# A nanobody against a Eubacteriales copper chaperone

The nanobody covered the edge of a β-sheet and the neighbouring helix on a copper chaperone from Eubacteriales. In the starting model, CDR3 paired with an exposed strand and reached toward the helix, while CDR2 lay on the face of the sheet.

Target, possibly one domain of the protein: MESQLILTVNALTEDCAQTIKNALIRINGVENVIINIENKKIYIEYDDEKINEKLIRETIEDEGYEVK

Starting nanobody: EVQLQASGGGLVQAGGSLRLSCAASGRTSSTSNMAWFRQAPGKEREFVTAIFVRIGITSYTDSVKGRFTISRDNAKNTVYLEMNSLKPEDTAVYYCATLGRGLIINSPSAKDVRYWGQGTQVTVSS

Computed backbone of the complex, before any changes:
Amino acid sequence: MESQLILTVNALTEDCAQTIKNALIRINGVENVIINIENKKIYIEYDDEKINEKLIRETIEDEGYEVK
Amino acid sequence: EVQLQASGGGLVQAGGSLRLSCAASGRTSSTSNMAWFRQAPGKEREFVTAIFVRIGITSYTDSVKGRFTISRDNAKNTVYLEMNSLKPEDTAVYYCATLGRGLIINSPSAKDVRYWGQGTQVTVSS
Repeated sequence: MESQLILTVNALTEDCAQTIKNALIRINGVENVIINIENKKIYIEYDDEKINEKLIRETIEDEGYEVK
Repeated sequence: EVQLQASGGGLVQAGGSLRLSCAASGRTSSTSNMAWFRQAPGKEREFVTAIFVRIGITSYTDSVKGRFTISRDNAKNTVYLEMNSLKPEDTAVYYCATLGRGLIINSPSAKDVRYWGQGTQVTVSS
């Protein structure tokens, strides 16, 4: 089933955004990742039968970024 | 596979308006991230605007903000570009495109395009 998630990363820079995007699109079940640096939001569409919000958050945190 | 058919271009005087259409057919599940690019003579294709239908957001390059509006009619699988207050520097071939699944909305480029449509010429005379 398709689910959507919107996350905020306060320290979202262009380099940070590339790192996060690349890490997320590799995850089986992540179908779309859109990052807006200006409002510091990450929009994620995913298959909740394959992955969940907790793993998505952990992936970003493992790259060294704090998710609100 | 996706096919994109752009139309609505033409010649208009500065200050005028045009509405471009881009009809999508084929595997339309791949059309949730759609964009317009343009290419002026002697220049590279450049990003104009995008719509991300399922997440409900839009993005515009700075030079068109407040003048151009992107929208989508999901029932017709068609994306529109309403262009107002046109300037000679808007003269270009306009391309409808689908975007891939990982994007930084602030700097889309031709490398982010999955499928290109054929272009439609917009000419703005002074």

All structures and effects here were computed, and none was checked by experiment. Numbering is sequential along each chain, not an antibody scheme. Swaps were always in the binder, and the residues they touched were the target's. Each candidate was built on and compared with the baseline, the best design up to that point.

## CDR3 along the exposed strand

The first candidate combined S32D, I55V, L103Y and I105M. Binder S32 had no steady partner, I55 rested on target I34, Y43 and E45, and L103 and I105 paired with the strand backbone at V33 and I35. Predicted binding was sharply reduced. No reliable pose emerged, leaving the cause unclear.

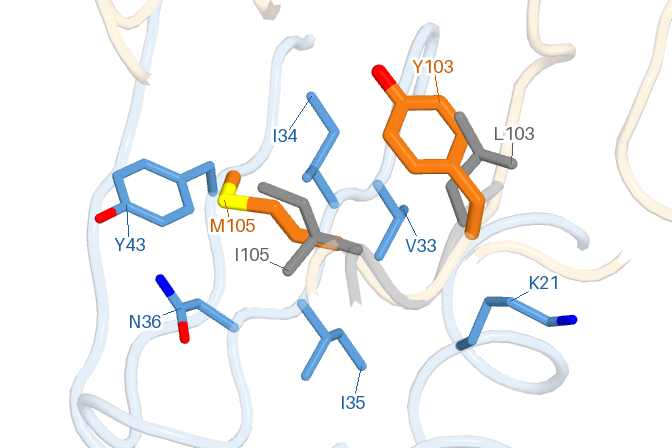
I105M and L103Y beside target V33 to N36, with old side chains gray, new ones orange and target residues blue. These views use one predicted model apiece and draw its polar contacts as dashes; the text counts only contacts that most of the models share.

R54I, L103V and I104M altered R54's salt bridges to target E2 and E45, the strand-pairing L103, and I104, which lay against A17, Q18 and I37. The set was predicted to weaken binding greatly. V103 still paired, but the salt bridges vanished and M104 traded I37 for I35, suggesting that backbone pairing alone was insufficient.

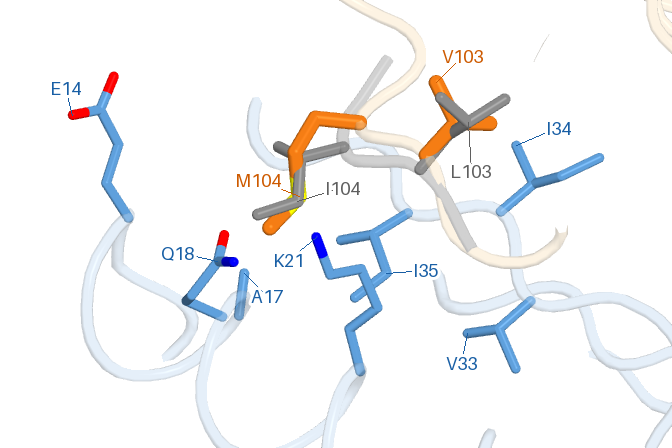
I104M and L103V near target A17, Q18 and V33 to I35.

Next came I57V, G102N and S109T. I57 had leaned on target Y43, G102 had grazed K21, I25, N32 and V33, and S109 had no stable contact. Predicted binding improved, and this became the baseline. N102 met I25 and made backbone-mediated hydrogen bonds with K21, N32 and V33, plausibly filling space glycine had left empty. V57 eased off Y43 and binder K65 gained a salt bridge to E38, among other shifts, so credit remained shared.

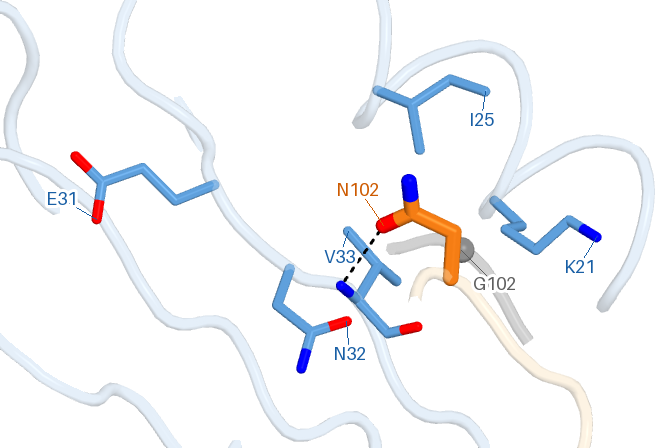
G102N among target K21, I25, N32 and V33.

R101Q, L103T, I104F and S107I changed R101, which bonded to the target E31 backbone and lay on N32, along with the strand-pairing L103, the helix-facing I104 and S107, which brushed E14. They were expected to hurt badly. The binder could not be placed with confidence, so no single swap could be blamed.

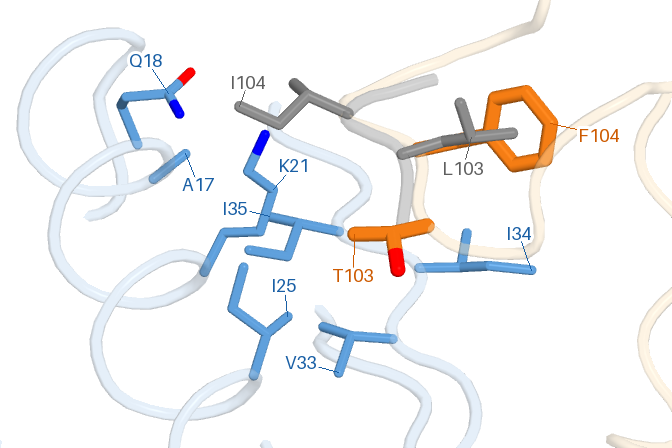
I104F and L103T near target A17, Q18 and V33 to I35.

## Between the helix and the sheet

I55L, R101K and I104V were conservative swaps at residues touching target I34 and Y43, E31 and N32, and A17, Q18 and I37, respectively. Together they reduced predicted binding. L55 kept its partners, but K101 lost the E31 bond, V104 fell short of Q18, and binder N102 released K21. Small losses may have added up.

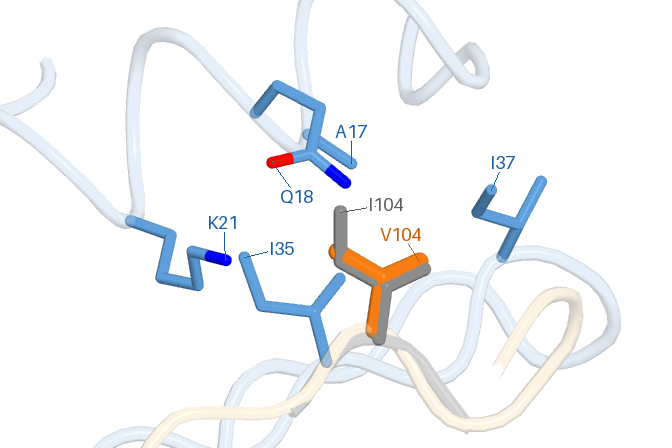
I104V facing target A17, Q18 and I37.

In R54Y, I104L, I105L and N106H, the outgoing R54 only skimmed target E45, I104 faced the helix, I105 paired with I35, and N106 bonded to the I37 backbone. Predicted binding fell steeply. L105 still paired and Y54 found no partner, while L104 lost Q18 and I37 and H106 lost the bond. Loosening around I37 was a possible cause.

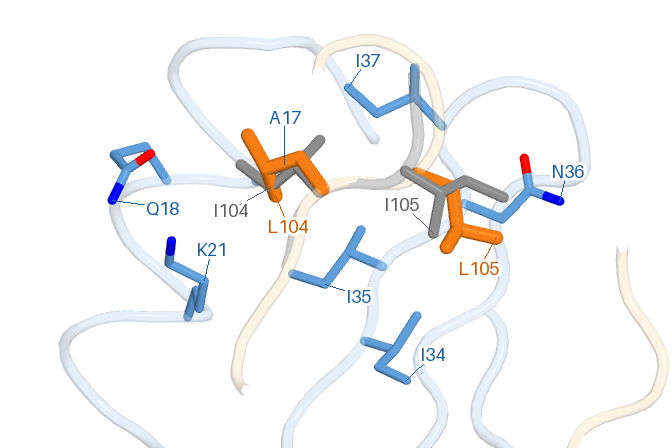
I104L and I105L near target A17 and I34 to I37.

N33P and P108I replaced two binder residues with no steady hold on the target. The pair was predicted to strengthen binding and was carried forward. Neither new residue made a lasting contact, though target I34 passed from binder L103 to I105. The contacts did not explain the gain, but moving a proline between loops may have changed their shapes.

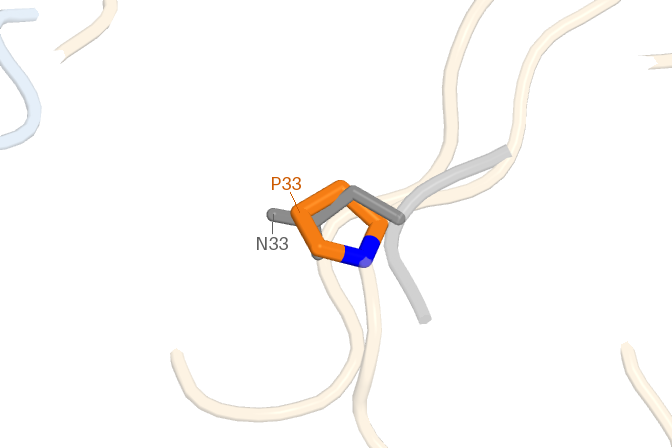
N33P, with no target residue close enough to draw.

## The sheet face and the end of the strand

F52L, I55V and N106L involved F52 on target I34, I55 on Y43 and N106 at the I37 backbone. This candidate was expected to hurt. The smaller CDR2 side chains kept their partners, whereas L106 shifted onto E38. Leucine's side chain cannot hydrogen bond, which may have contributed.

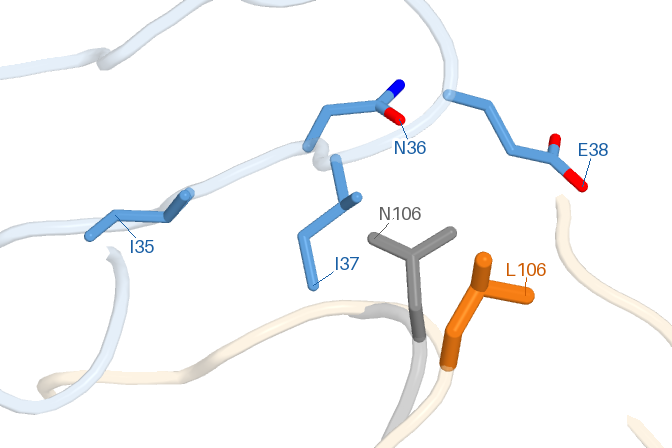
N106L beside target I37 and E38.

T28I and S107Q changed two positions without stable target contacts. Predicted binding was unchanged, and the baseline stayed. I28 remained unengaged and Q107 only grazed E14, Q18 and I37, apparently too lightly to matter.

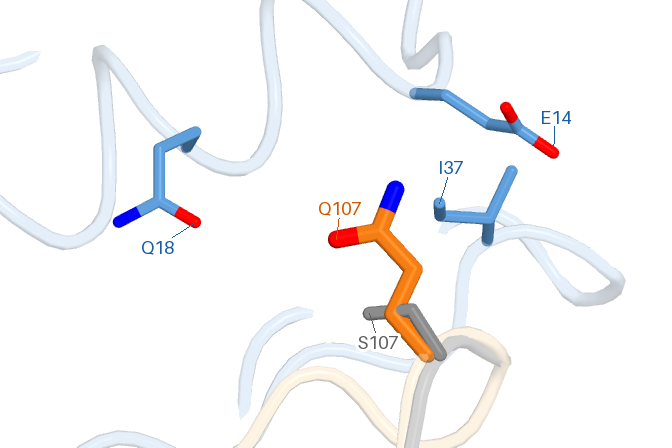
S107Q near target E14, Q18 and I37.

Another candidate carried F52I, R54K, R101H and I104F. F52 had covered target I34, R54 had bridged to E2 and E45, R101 had held E31 and N32, and I104 had met A17, Q18, K21 and I37. Predicted binding was reduced. The first three positions kept their partners, but F104 exchanged I37 for I35 and binder N106 slid toward E38, perhaps because the ring crowded that corner.

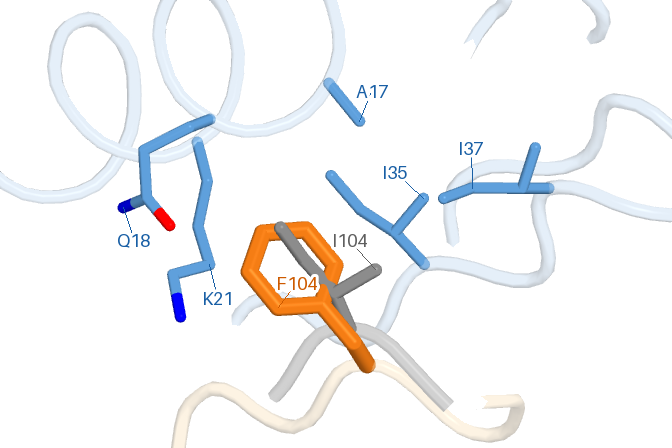
I104F among target A17, Q18, K21, I35 and I37.

R54Y, N102K, L103F and N106D touched R54's salt bridges, N102's bonding around target K21, L103's strand pairing and N106's bond to I37. They were predicted to weaken binding severely. No dependable pose was found. Lysine near K21 and aspartate near E38 could have met repulsion, though this was conjecture.

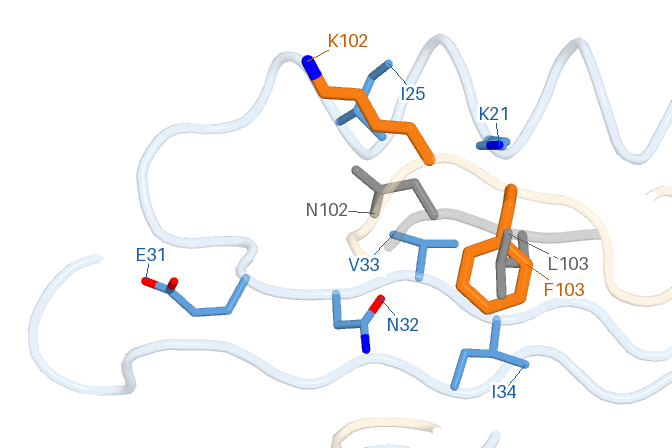
N102K and L103F near target K21, I25 and N32 to I34.

R54M, I104V and I105V replaced the arginine bridging to target E2 and E45 and shortened the isoleucines lying against the helix and against I34 and N36. Predicted binding held level, so none was kept. M54 had no steady partner, V104 retained A17 and I37, and V105 still paired with I35. The salt bridges looked dispensable, and valine may have preserved enough of isoleucine's β-branched shape.

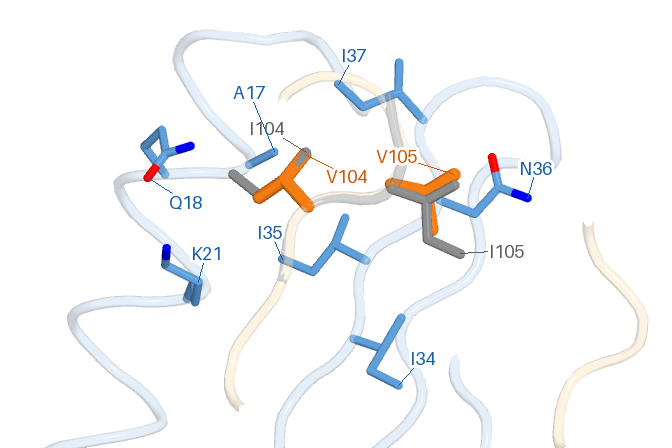
I104V and I105V beside target A17 and I34 to I37.

With I105M and N106H, the residues at stake were I105, on target I34, I35 and N36, and N106, bonded to I37. The two were expected to hurt. M105 kept the same contacts, while H106 touched I37 without the bond. That loss, or methionine's greater flexibility, could have been responsible.

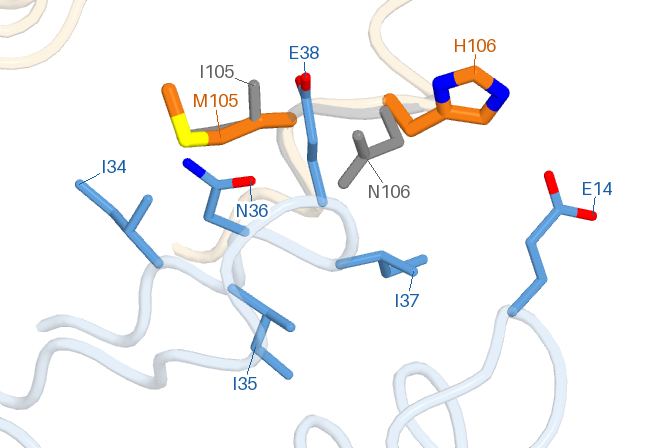
I105M and N106H along target I34 to E38.

F52L, L103S and I104W changed the ring over target I34, the leucine pairing with V33 and I35, and the isoleucine against the helix. Predicted binding dropped heavily. The model gave no trustworthy arrangement, although tryptophan may simply have been too large for the site.

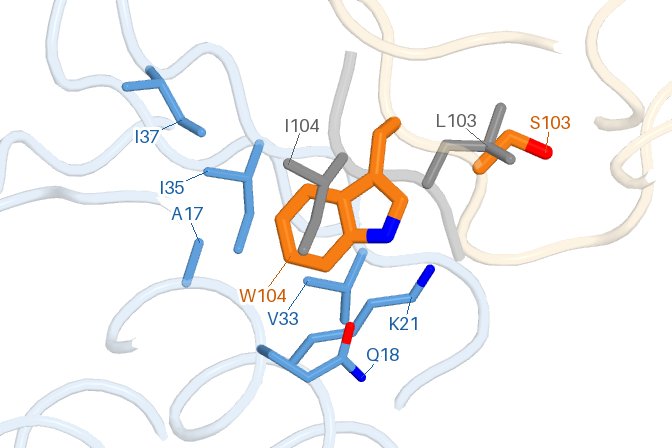
I104W and L103S near target A17, K21, V33 and I35.

## The acidic rim and its neighbours

R54H, V57Y and N106H replaced R54 at target E2 and E45, V57 with its faint touch on N36 and Y43, and N106 at I37. Predicted binding was essentially unchanged, and the baseline stood. H54 bonded to Q4, Y57 to E38, and H106 to N36 and the E38 backbone. These bonds may only have offset those lost.

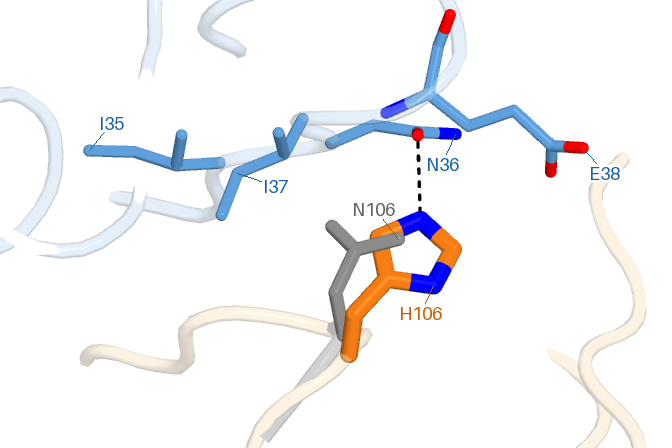
N106H beside target N36, I37 and E38.

R54S, N106E, S107Q and R114D followed. R54 had held its salt bridges and N106 its bond to target I37, while S107 and R114 had been unengaged. This set was expected to help and became the baseline. E106 bonded to the I37 and E38 backbones despite E38's like charge, Q107 bonded to the E14 backbone, I104 gained I35, and S54 merely brushed Q4. Extra backbone anchoring plausibly contributed, though no swap was isolated and S107Q had earlier appeared in a neutral pair.

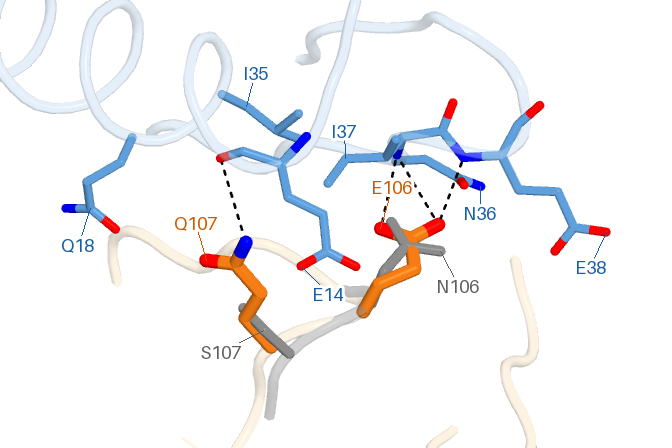
N106E and S107Q near target E14, N36, I37 and E38.

F52W, I55L, R101S and I104V altered the CDR2 residues on target I34 and Y43, R101 at E31 and N32, and I104 against the helix. Predicted binding was reduced. L55 kept its contacts, but W52 hardly reached I34, S101 lost E31, and V104 lost Q18 and K21. Gains elsewhere, including a bond from binder Q107 to Q18, apparently did not compensate.

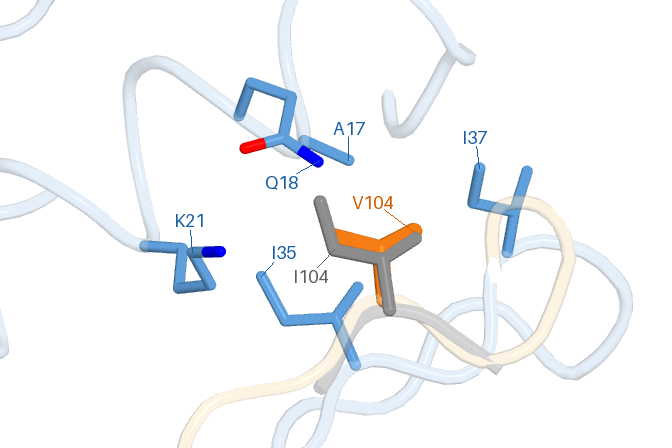
I104V among target A17, Q18, K21, I35 and I37.

I55P, R101N, L103I and I105L changed I55 on target I34 and Y43, R101 at E31 and N32, and both strand-pairing residues. The combination was predicted to weaken binding. P55 lost I34, but the CDR3 swaps kept their partners and binder S54 gained a bond to Q4, so the contacts explained little.

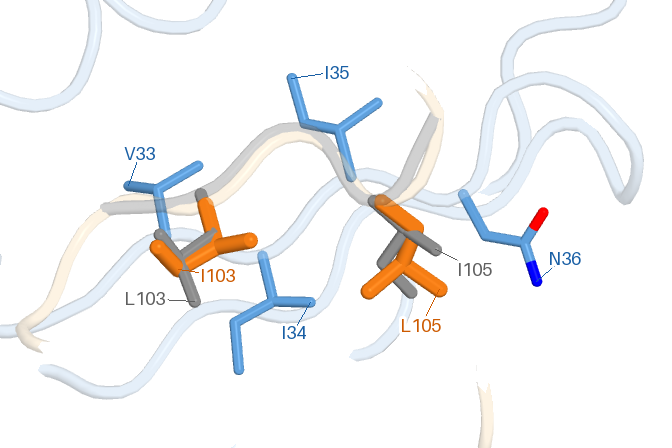
I105L and L103I along target V33 to N36.

## The overall interface

The best design carried N33P, R54S, I57V, G102N, N106E, S107Q, P108I, S109T and R114D. Its modelled interface was confident, and its predicted binding was greatly improved over the start.

Final nanobody: EVQLQASGGGLVQAGGSLRLSCAASGRTSSTSPMAWFRQAPGKEREFVTAIFVSIGVTSYTDSVKGRFTISRDNAKNTVYLEMNSLKPEDTAVYYCATLGRNLIIEQITAKDVDYWGQGTQVTVSS

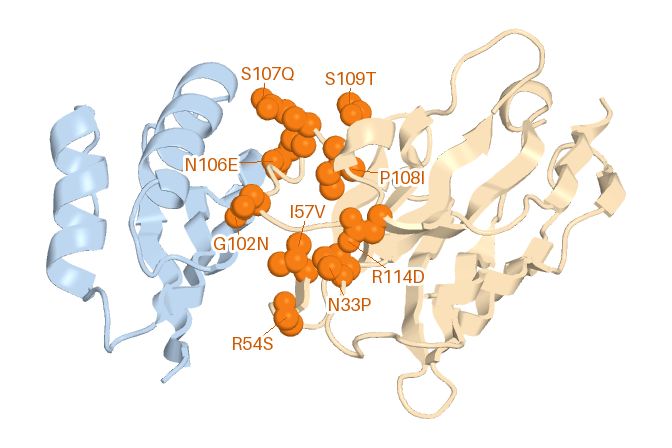
The final complex, with the target pale blue, the binder pale orange and side chains that differ from the start as orange spheres.

The predictions favored a CDR3 paired with target V33 and I35 through binder L103 and I105, with a medium, branched hydrophobic residue such as I104 between the helix and I37. Around that core they favored hydrogen bonding, largely to target backbone: R101 at E31, N102 at V33, E106 at I37 and E38, and Q107 at E14. Hydrophobic F52 and I55 covered target I34 and Y43, while position 54 did not need a positive charge.

Every candidate that replaced binder F52, I55, R101 or L103 fared worse, as did those with an aromatic ring at 104 or no hydrogen bond from 106. These swaps always came in groups, so the predictions favored avoiding them without establishing the cost of each.